Q: Which surface does this antibody Fv cover? Its target is the Myb-like domain of Myb/SANT-like DNA-binding domain-containing protein 4 from Xenopus tropicalis.

Target sequence: LKRKRKSNFSVQETQTLLKEIKKRRDIIFSKQLNTTINEMKRKAWEEIAECVNALGEGEQRTGTEVKRRYLDWR

Starting Fv: VH: QVQLVQSGAEVKKPGSSVKVSCKASGGSFSIYAIHWVRQAPGQGLEWIGRILVHIDLTNYNQKFKGRATITADKSTSTAYMELSSLRSEDTAVYYCARMSVRPRSFNAYWGQGTLVTVSS VL: QIQLTQSPSSLSASVGDRVTITCSASSSVKLFYWYQQKPGKAPKAWIYYASNLQSGVPSRFSGSGSGTDYTLTISSLQPEDFATYYCQQDHKGLVTFGGGTKVEIK

In silico complex, binder last:
């Protein structure tokens, strides 16, 4: 038996994900390579995940999971 | 650390309004989910509503729709709950709470409560 | 919207007793929590996602359930467990609390 995967994002979860990425685009899409920027990106994805999770749709996701979903959809 | 400090106790007449403030410190207010919950003397917890500060999205208990208004001011890191057309049964302690939801953790940070007394 | 019916409304038990509190939802829920509240204090988050203990919660506490039926169990009641316990659910940002269960120690 395969493990159950987390459900797909709802319409509202997807809309929130995209809006919160846009608000943080200077950090998320920065090309700079340093420890400070990398921590800011990690924190940004965690904040985005918290915003999505707060919608109460039932699935709780990490910053890594929301980043991966975004990259998969692009 | 996250702290929520609420405005002081109020005594109100029936038919008036009250606006309770909830000032947050110790985190990034712009991503907070702030809930308002009240508790009448000797009674249970009653959810009033909440605001997702990041998108200014509110949800209300249907019981309070039309009387409760929840807002947030990012510049002062303060959430507000206003309840209009007050009645004696609105006498309660009013709490604000920040609820933070993650896959392997949940945190609820509560304000100290604000007693609102409605009497003639 | 979703009603939470908590039972019993109060109980009195001896130190060392096993205590079970139930909470039934009017329809299926996924985000489910328990809170402990002592007199004069704000509630404290106690159990999250039905079964996960908050940090600092003694292991004698446990939570279980899914869908509509949830339980909180104290395996061996201690004097410090005197409190009122509330269940809570969140469905798409609409929150409900159960009516509470007051636990008194004999």
């Amino acid at each position: 038996l395969k493990r159950k995967r987390k459900s797909n994002f709802s319409v509202q979860e997807t809309q929130t994900l995209l809006k919160e990425i846009k608000k943080r685009r200077d950090i998320i899409f920065s090309k700079q390579l340093n420890t400070t920027i990398n921590e800011m990106k990690r924190k940004a994805w965690e904040e985005i995940a918290e915003c999505v999770n707060a919608l109460g749709e039932g699935e709780q996701r990490t910053g890594t999971e929301v980043k991966r979903r975004y990259l998969d959809w692009r | 650390q996250v702290q929520l400090v609420q405005s002081g106790a109020e005594v109100k007449k029936p038919g008036s309004s009250v606006k309770v403030s909830c000032k947050a410190s110790g985190g990034s207010f712009s991503i907070y989910a702030i809930h308002w919950v009240r508790q009448a003397p000797g009674q249970g917890l009653e959810w009033i509503g909440r605001i997702l500060v990041h998108i200014d999205l509110t949800n209300y208990n249907q019981k309070f729709k039309g009387r409760a208004t929840i807002t947030a001011d990012k510049s002062t890191s303060t959430a507000y709950m206003e309840l209009s057309s007050l009645r004696s049964e609105d006498t309660a302690v009013y709490y604000c709470a920040r609820m933070s939801v993650r896959p392997r953790s949940f945190n609820a940070y509560w304000g100290q409560g604000t007693l609102v007394t409605v009497s003639s | 919207q979703i009603q939470l019916t908590q039972s019993p409304s109060s109980l009195s038990a001896s130190v060392g007793d096993r205590v079970t509190i139930t909470c039934s939802a009017s329809s299926s829920v996924k985000l489910f929590y328990w809170y402990q509240q002592k007199p004069g204090k704000a509630p404290k988050a106690w159990i999250y996602y039905a079964s996960n203990l908050q940090s600092g919660v003694p292991s004698r506490f446990s939570g279980s359930g899914s869908g509509t039926d949830y339980t909180l169990t104290i395996s061996s009641l201690q004097p410090e467990d005197f409190a009122t316990y509330y269940c809570q659910q969140d469905h798409k940002g609409l929150v409900t609390f159960g009516g509470g269960t007051k636990v008194e120690i004999k």

A: It covers an acidic helical face around target E47, E50 and A54, the following loop through T62, and E20 and K23 on another helix. Numbering runs sequentially along each chain, with antibody residues marked heavy or light. All structures and binding outcomes here are computed, not measured.

Q: What happens with heavy S100->I and heavy R102->Y, in CDR-H3?

A: The serine hydrogen-bonds to target E50, and the arginine forms a salt bridge with it. Predicted binding is stronger, so this variant becomes the template, the design that later changes build on and are compared with. Both new side chains and heavy I31 rest against target E50, and the tyrosine hydrogen-bonds to the target E46 backbone. Packing may outweigh the lost polar bonds, though neither change can be credited alone.

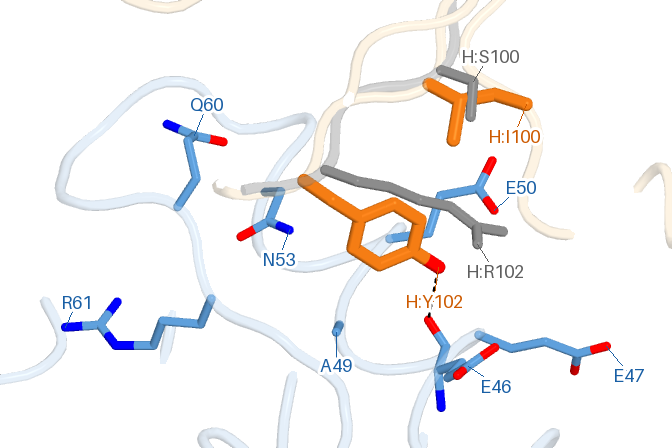
Heavy S100->I and R102->Y near target E46 and E50, with old side chains gray, new ones orange and target residues blue. Throughout, dashed lines are the polar contacts of just the one model drawn; a bond that most other predictions lack is treated as absent in the text.

Q: And heavy L52->D, in CDR-H2?

A: The leucine lies against target A54 and L55. This variant comes out far behind in the prediction, with no reliable placement on the target. A charged carboxylate probably suits that nonpolar patch poorly.

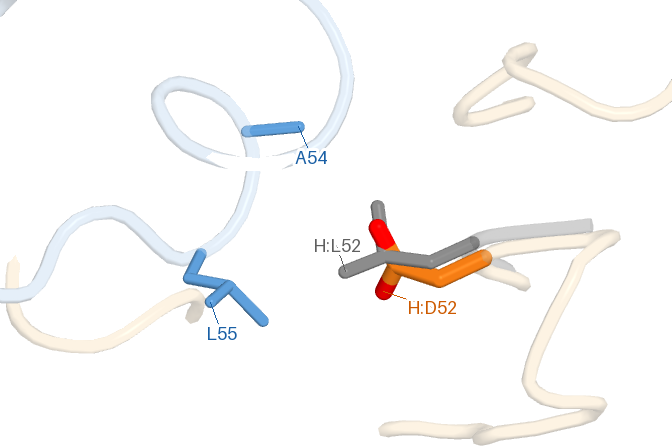
Heavy L52->D, laid onto the template's pose, beside target A54 and L55.

Q: What about heavy P103->A?

A: This CDR-H3 proline sits against target Q60, R61 and T62. The change is predicted to diminish binding. Alanine loses target Q60, and heavy Y102 loses its hydrogen bond, despite new packing nearby. The proline ring may both fill space and steady the loop.

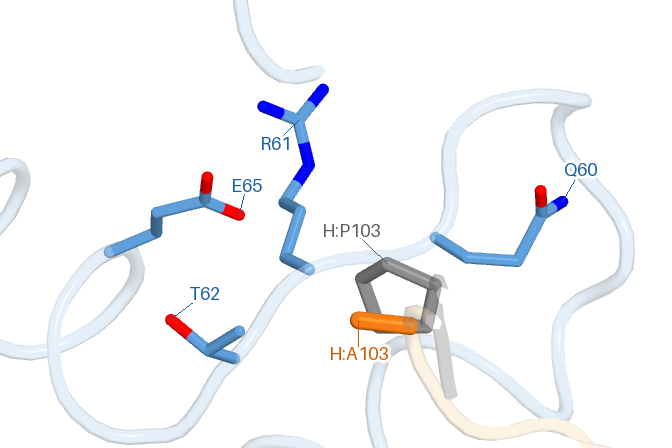
Heavy P103->A beside target Q60, R61 and T62.

Q: How does heavy R50->L fare with heavy Y102->R?

A: The CDR-H2 arginine hydrogen-bonds to the backbone of target A54, and the tyrosine to that of E46. Predicted binding is much weaker, and no dependable pose emerges. Losing those bonds could explain it, but the changes' shares are unclear.

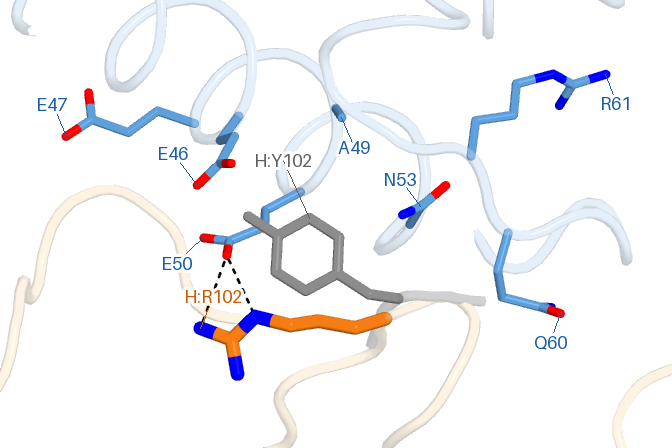
Heavy Y102->R near target E46, E50 and N53.

Q: What does heavy Y102->D do?

A: It removes the ring lying on target E50, along with its bond to E46. The variant falls far behind in the prediction and has no trustworthy pose. Those glutamates probably repel aspartate.

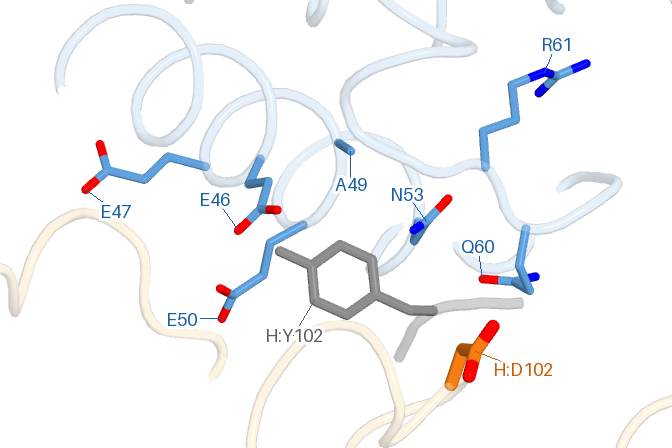
Heavy Y102->D, laid onto the template's pose, near target E46 and E50.

Q: And heavy Y102->I with light G93->L?

A: The tyrosine engages target E46 and E50, while the CDR-L3 glycine grazes target L55. The pair is predicted to diminish binding greatly, leaving the placement uncertain. Isoleucine cannot make the tyrosine's hydrogen bond, and leucine may crowd the light loop; either could be responsible.

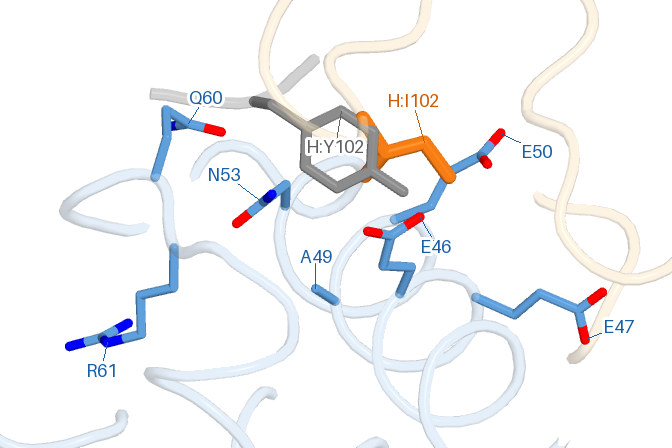
Heavy Y102->I, laid onto the template's pose, near target E46 and E50.

Q: What about light K92->E, in CDR-L3?

A: In the template, the lysine only brushes target L55 and G56. Predicted binding is weaker, although the glutamate's backbone hydrogen-bonds to that of target G56. The contacts don't explain the loss; repulsion from nearby target E57 is one possibility.

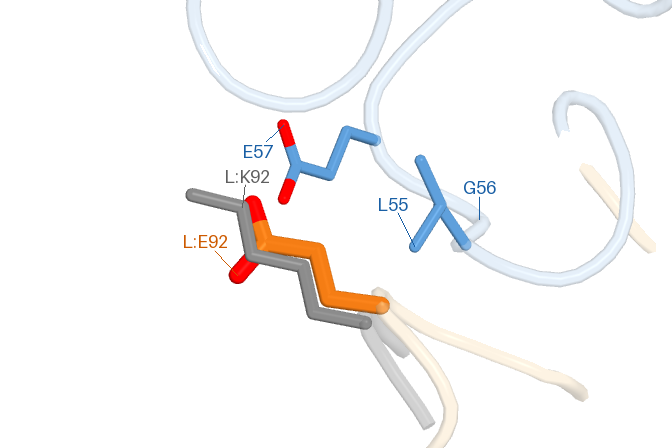
Light K92->E beside target L55, G56 and E57.

Q: How does heavy R98->L do?

A: This CDR-H3 arginine forms a salt bridge with target E50. The variant comes out behind in the prediction. Leucine finds no lasting contact, heavy I31 leaves target E50, and heavy Y102 shifts toward target T62 and G63. The missing charge pair likely costs more than the rearrangement returns.

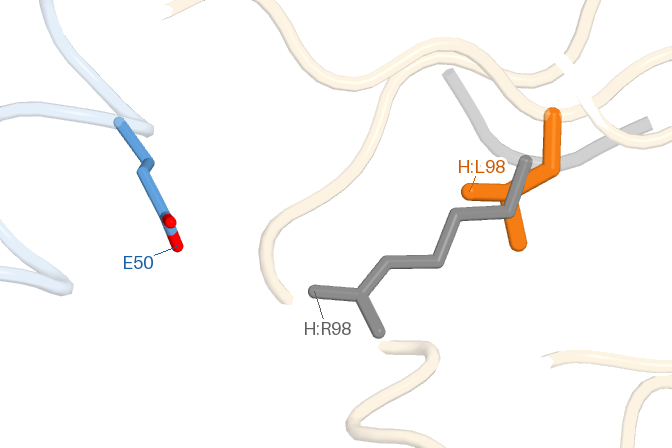
Heavy R98->L beside target E50.

Q: And heavy R50->W?

A: The arginine donates a hydrogen bond to the target A54 backbone. With tryptophan, predicted binding is far weaker and the pose is unresolved. As leucine also appears in a poorly ranked variant, the site may need arginine's long, polar reach.

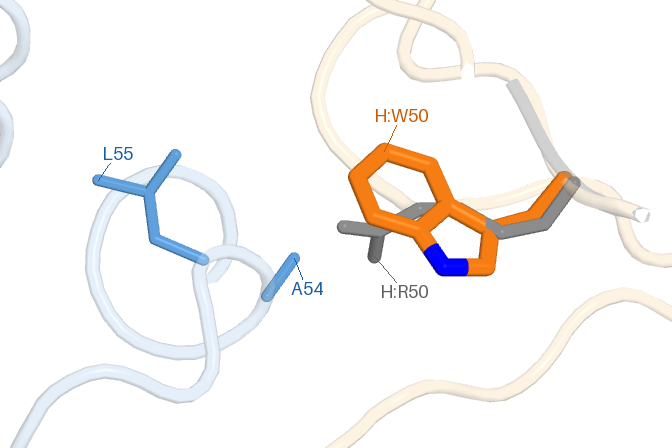
Heavy R50->W, laid onto the template's pose, near target A54 and L55.

Q: What comes of heavy A33->I with heavy R98->N?

A: The CDR-H1 alanine just reaches target A54, and the arginine pairs with target E50. The prediction puts this variant far behind, without a reliable pose. Loss of the salt bridge plausibly contributes, perhaps compounded by crowding from isoleucine.

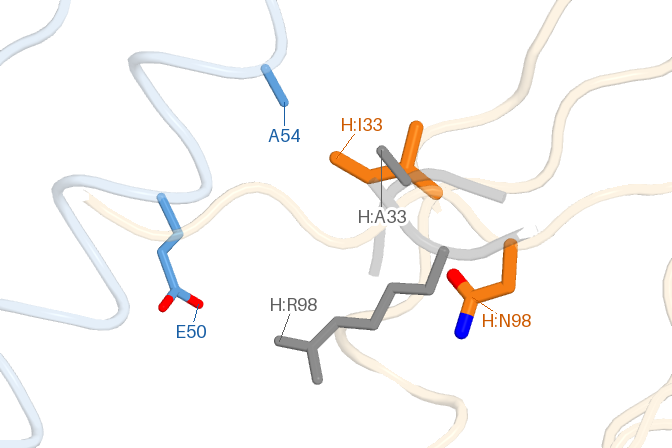
Heavy A33->I and R98->N near target E50 and A54.

Q: And heavy V101->Y with heavy Y102->R?

A: The valine touches target Q60 and bonds through its backbone to target N53; the old tyrosine engages target E46 and E50. Predicted binding is about the same, so the template stays. Heavy Y101 keeps the backbone bond and lies against target N53 and A54, while the arginine makes only glancing contacts. A gain at one position may offset a loss at the other.

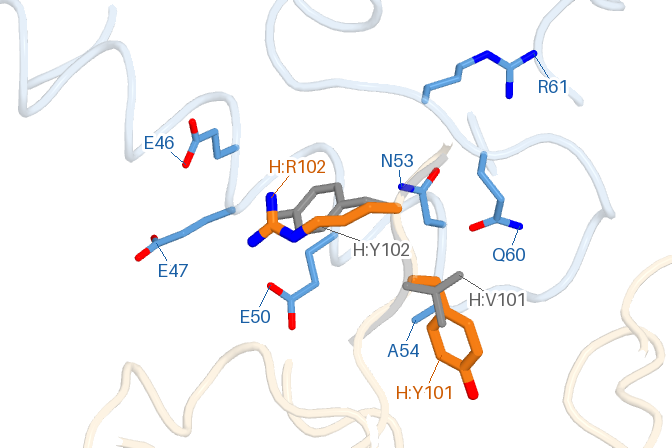
Heavy V101->Y and Y102->R near target E46, E50, N53 and A54.

Q: What about heavy Y102->F with light G93->F?

A: The tyrosine bonds to the target E46 backbone, and the glycine skims target L55. Predicted binding is much weaker, with no settled pose. The missing hydroxyl, the bulk replacing glycine, or both could be the cause.

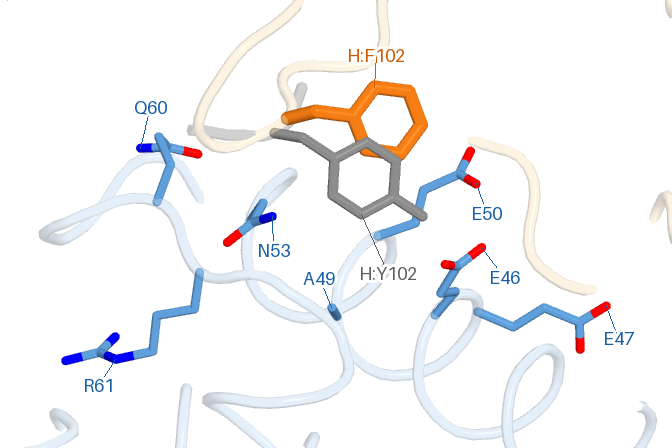
Heavy Y102->F, laid onto the template's pose, near target E46 and E50.

Q: How does heavy H54->N fare, in CDR-H2?

A: The histidine rests on target E20 and C51, and its backbone bonds to target K23. The change is predicted to boost binding and joins the template. Asparagine keeps those contacts and adds a hydrogen bond to target E20, probably because its amide is well placed to donate to the carboxylate.

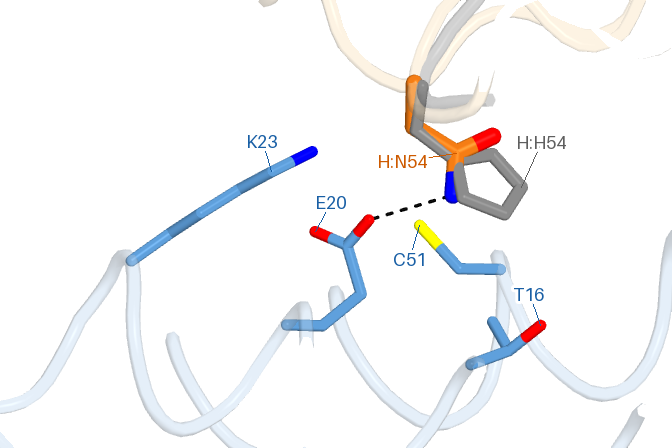
Heavy H54->N among target E20, K23 and C51.

Q: And heavy Y102->W?

A: In this template, the tyrosine lies against target T62 and bonds to the G63 backbone. Tryptophan comes out far behind in the prediction, with no credible placement. An aromatic ring alone seems insufficient; size or the hydroxyl may matter.

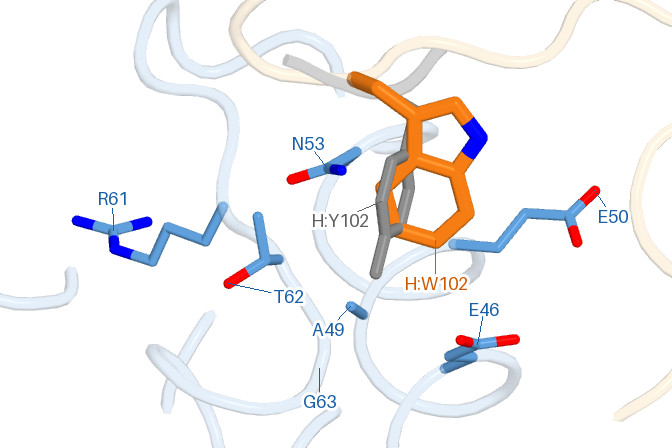
Heavy Y102->W near target E50, T62 and G63.

Q: What about heavy Y102->Q?

A: The same contacts with target T62 and G63 are at stake. Predicted binding is far weaker, and the pose is uncertain. Glutamine can hydrogen-bond, but presumably lacks the rigid packing surface of tyrosine.

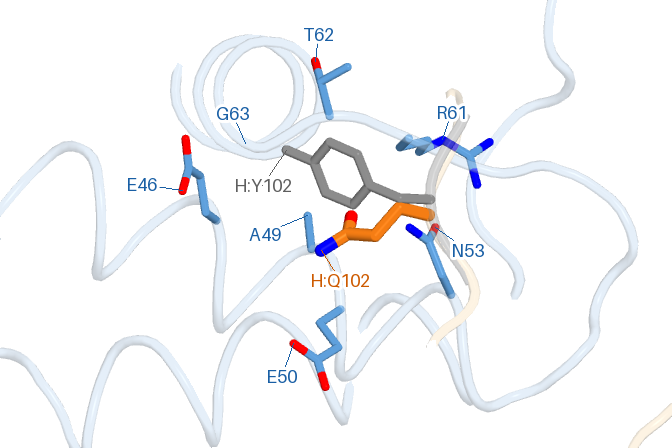
Heavy Y102->Q, laid onto the template's pose, near target T62 and G63.

Q: What does heavy V101->Y do alone?

A: The valine now touches target N53 and Q60, with its backbone bonded to N53. This variant comes out ahead in the prediction and becomes the template. Tyrosine keeps the bond and covers target N53 and A54, while heavy I55 gains contact with target K19. The broad ring likely fits this helix surface better, which suggests that heavy Y102->R masks its benefit in the earlier pair.

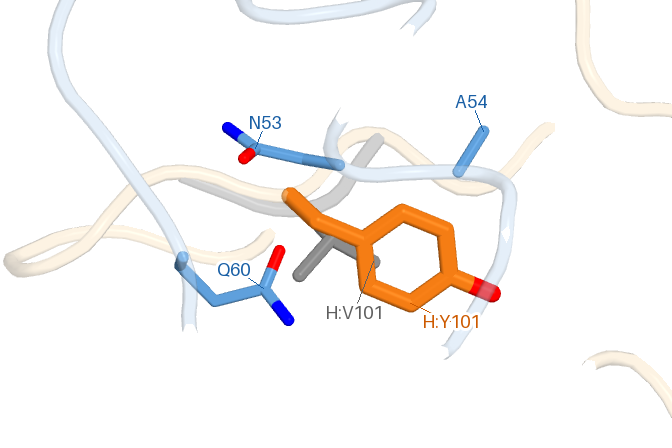
Heavy V101->Y beside target N53, A54 and Q60.

Q: And light H91->L, in CDR-L3?

A: The histidine only grazes target G56. Predicted binding is essentially unchanged, and the template stays. Leucine's contact is just as faint, and heavy I55 loses target K19. The position seems too peripheral for this change to matter.

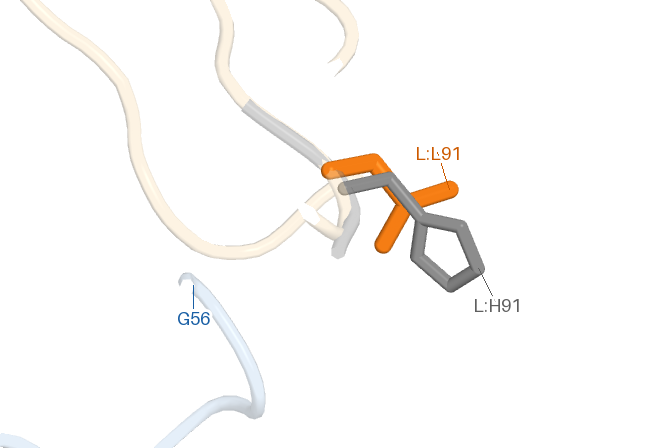
Light H91->L beside target G56.

Q: Which design ranks highest overall?

A: The one carrying heavy H54->N, S100->I, V101->Y and R102->Y. Its predicted binding is far stronger than the starting design's, and its interface is modelled with confidence.

Its sequence: VH: QVQLVQSGAEVKKPGSSVKVSCKASGGSFSIYAIHWVRQAPGQGLEWIGRILVNIDLTNYNQKFKGRATITADKSTSTAYMELSSLRSEDTAVYYCARMIYYPRSFNAYWGQGTLVTVSS VL: QIQLTQSPSSLSASVGDRVTITCSASSSVKLFYWYQQKPGKAPKAWIYYASNLQSGVPSRFSGSGSGTDYTLTISSLQPEDFATYYCQQDHKGLVTFGGGTKVEIK

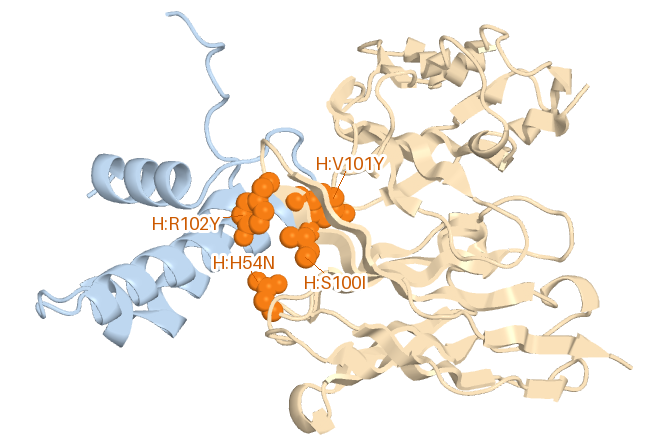
The whole final complex, with the target pale blue, the antibody pale orange and side chains that differ from the start as orange spheres.

Q: What does this target want from a binder?

A: The predictions favor surrounding target E50 with a positive charge at heavy R98 and packing from heavy I31, I100 and Y102. That tyrosine bonds to the target E46 backbone in the final model; its partners vary between models, but no variant replacing it comes out ahead.

Around target N53, A54 and L55, they favor a ring at heavy Y101, a long hydrogen-bond donor at heavy R50 and a nonpolar side chain at heavy L52. A compact amide at heavy N54 suits target E20. Heavy P103 fits the target loop from Q60 to T62, with light K30, L31, Y49 and K92 contacting the stretch from G56 to Q60.

They disfavor acidic side chains at heavy 52, heavy 102 and light 92, as well as replacing heavy R50, R98 or P103. Added bulk at heavy A33 or light G93 is also suspect, though it appears only alongside other changes.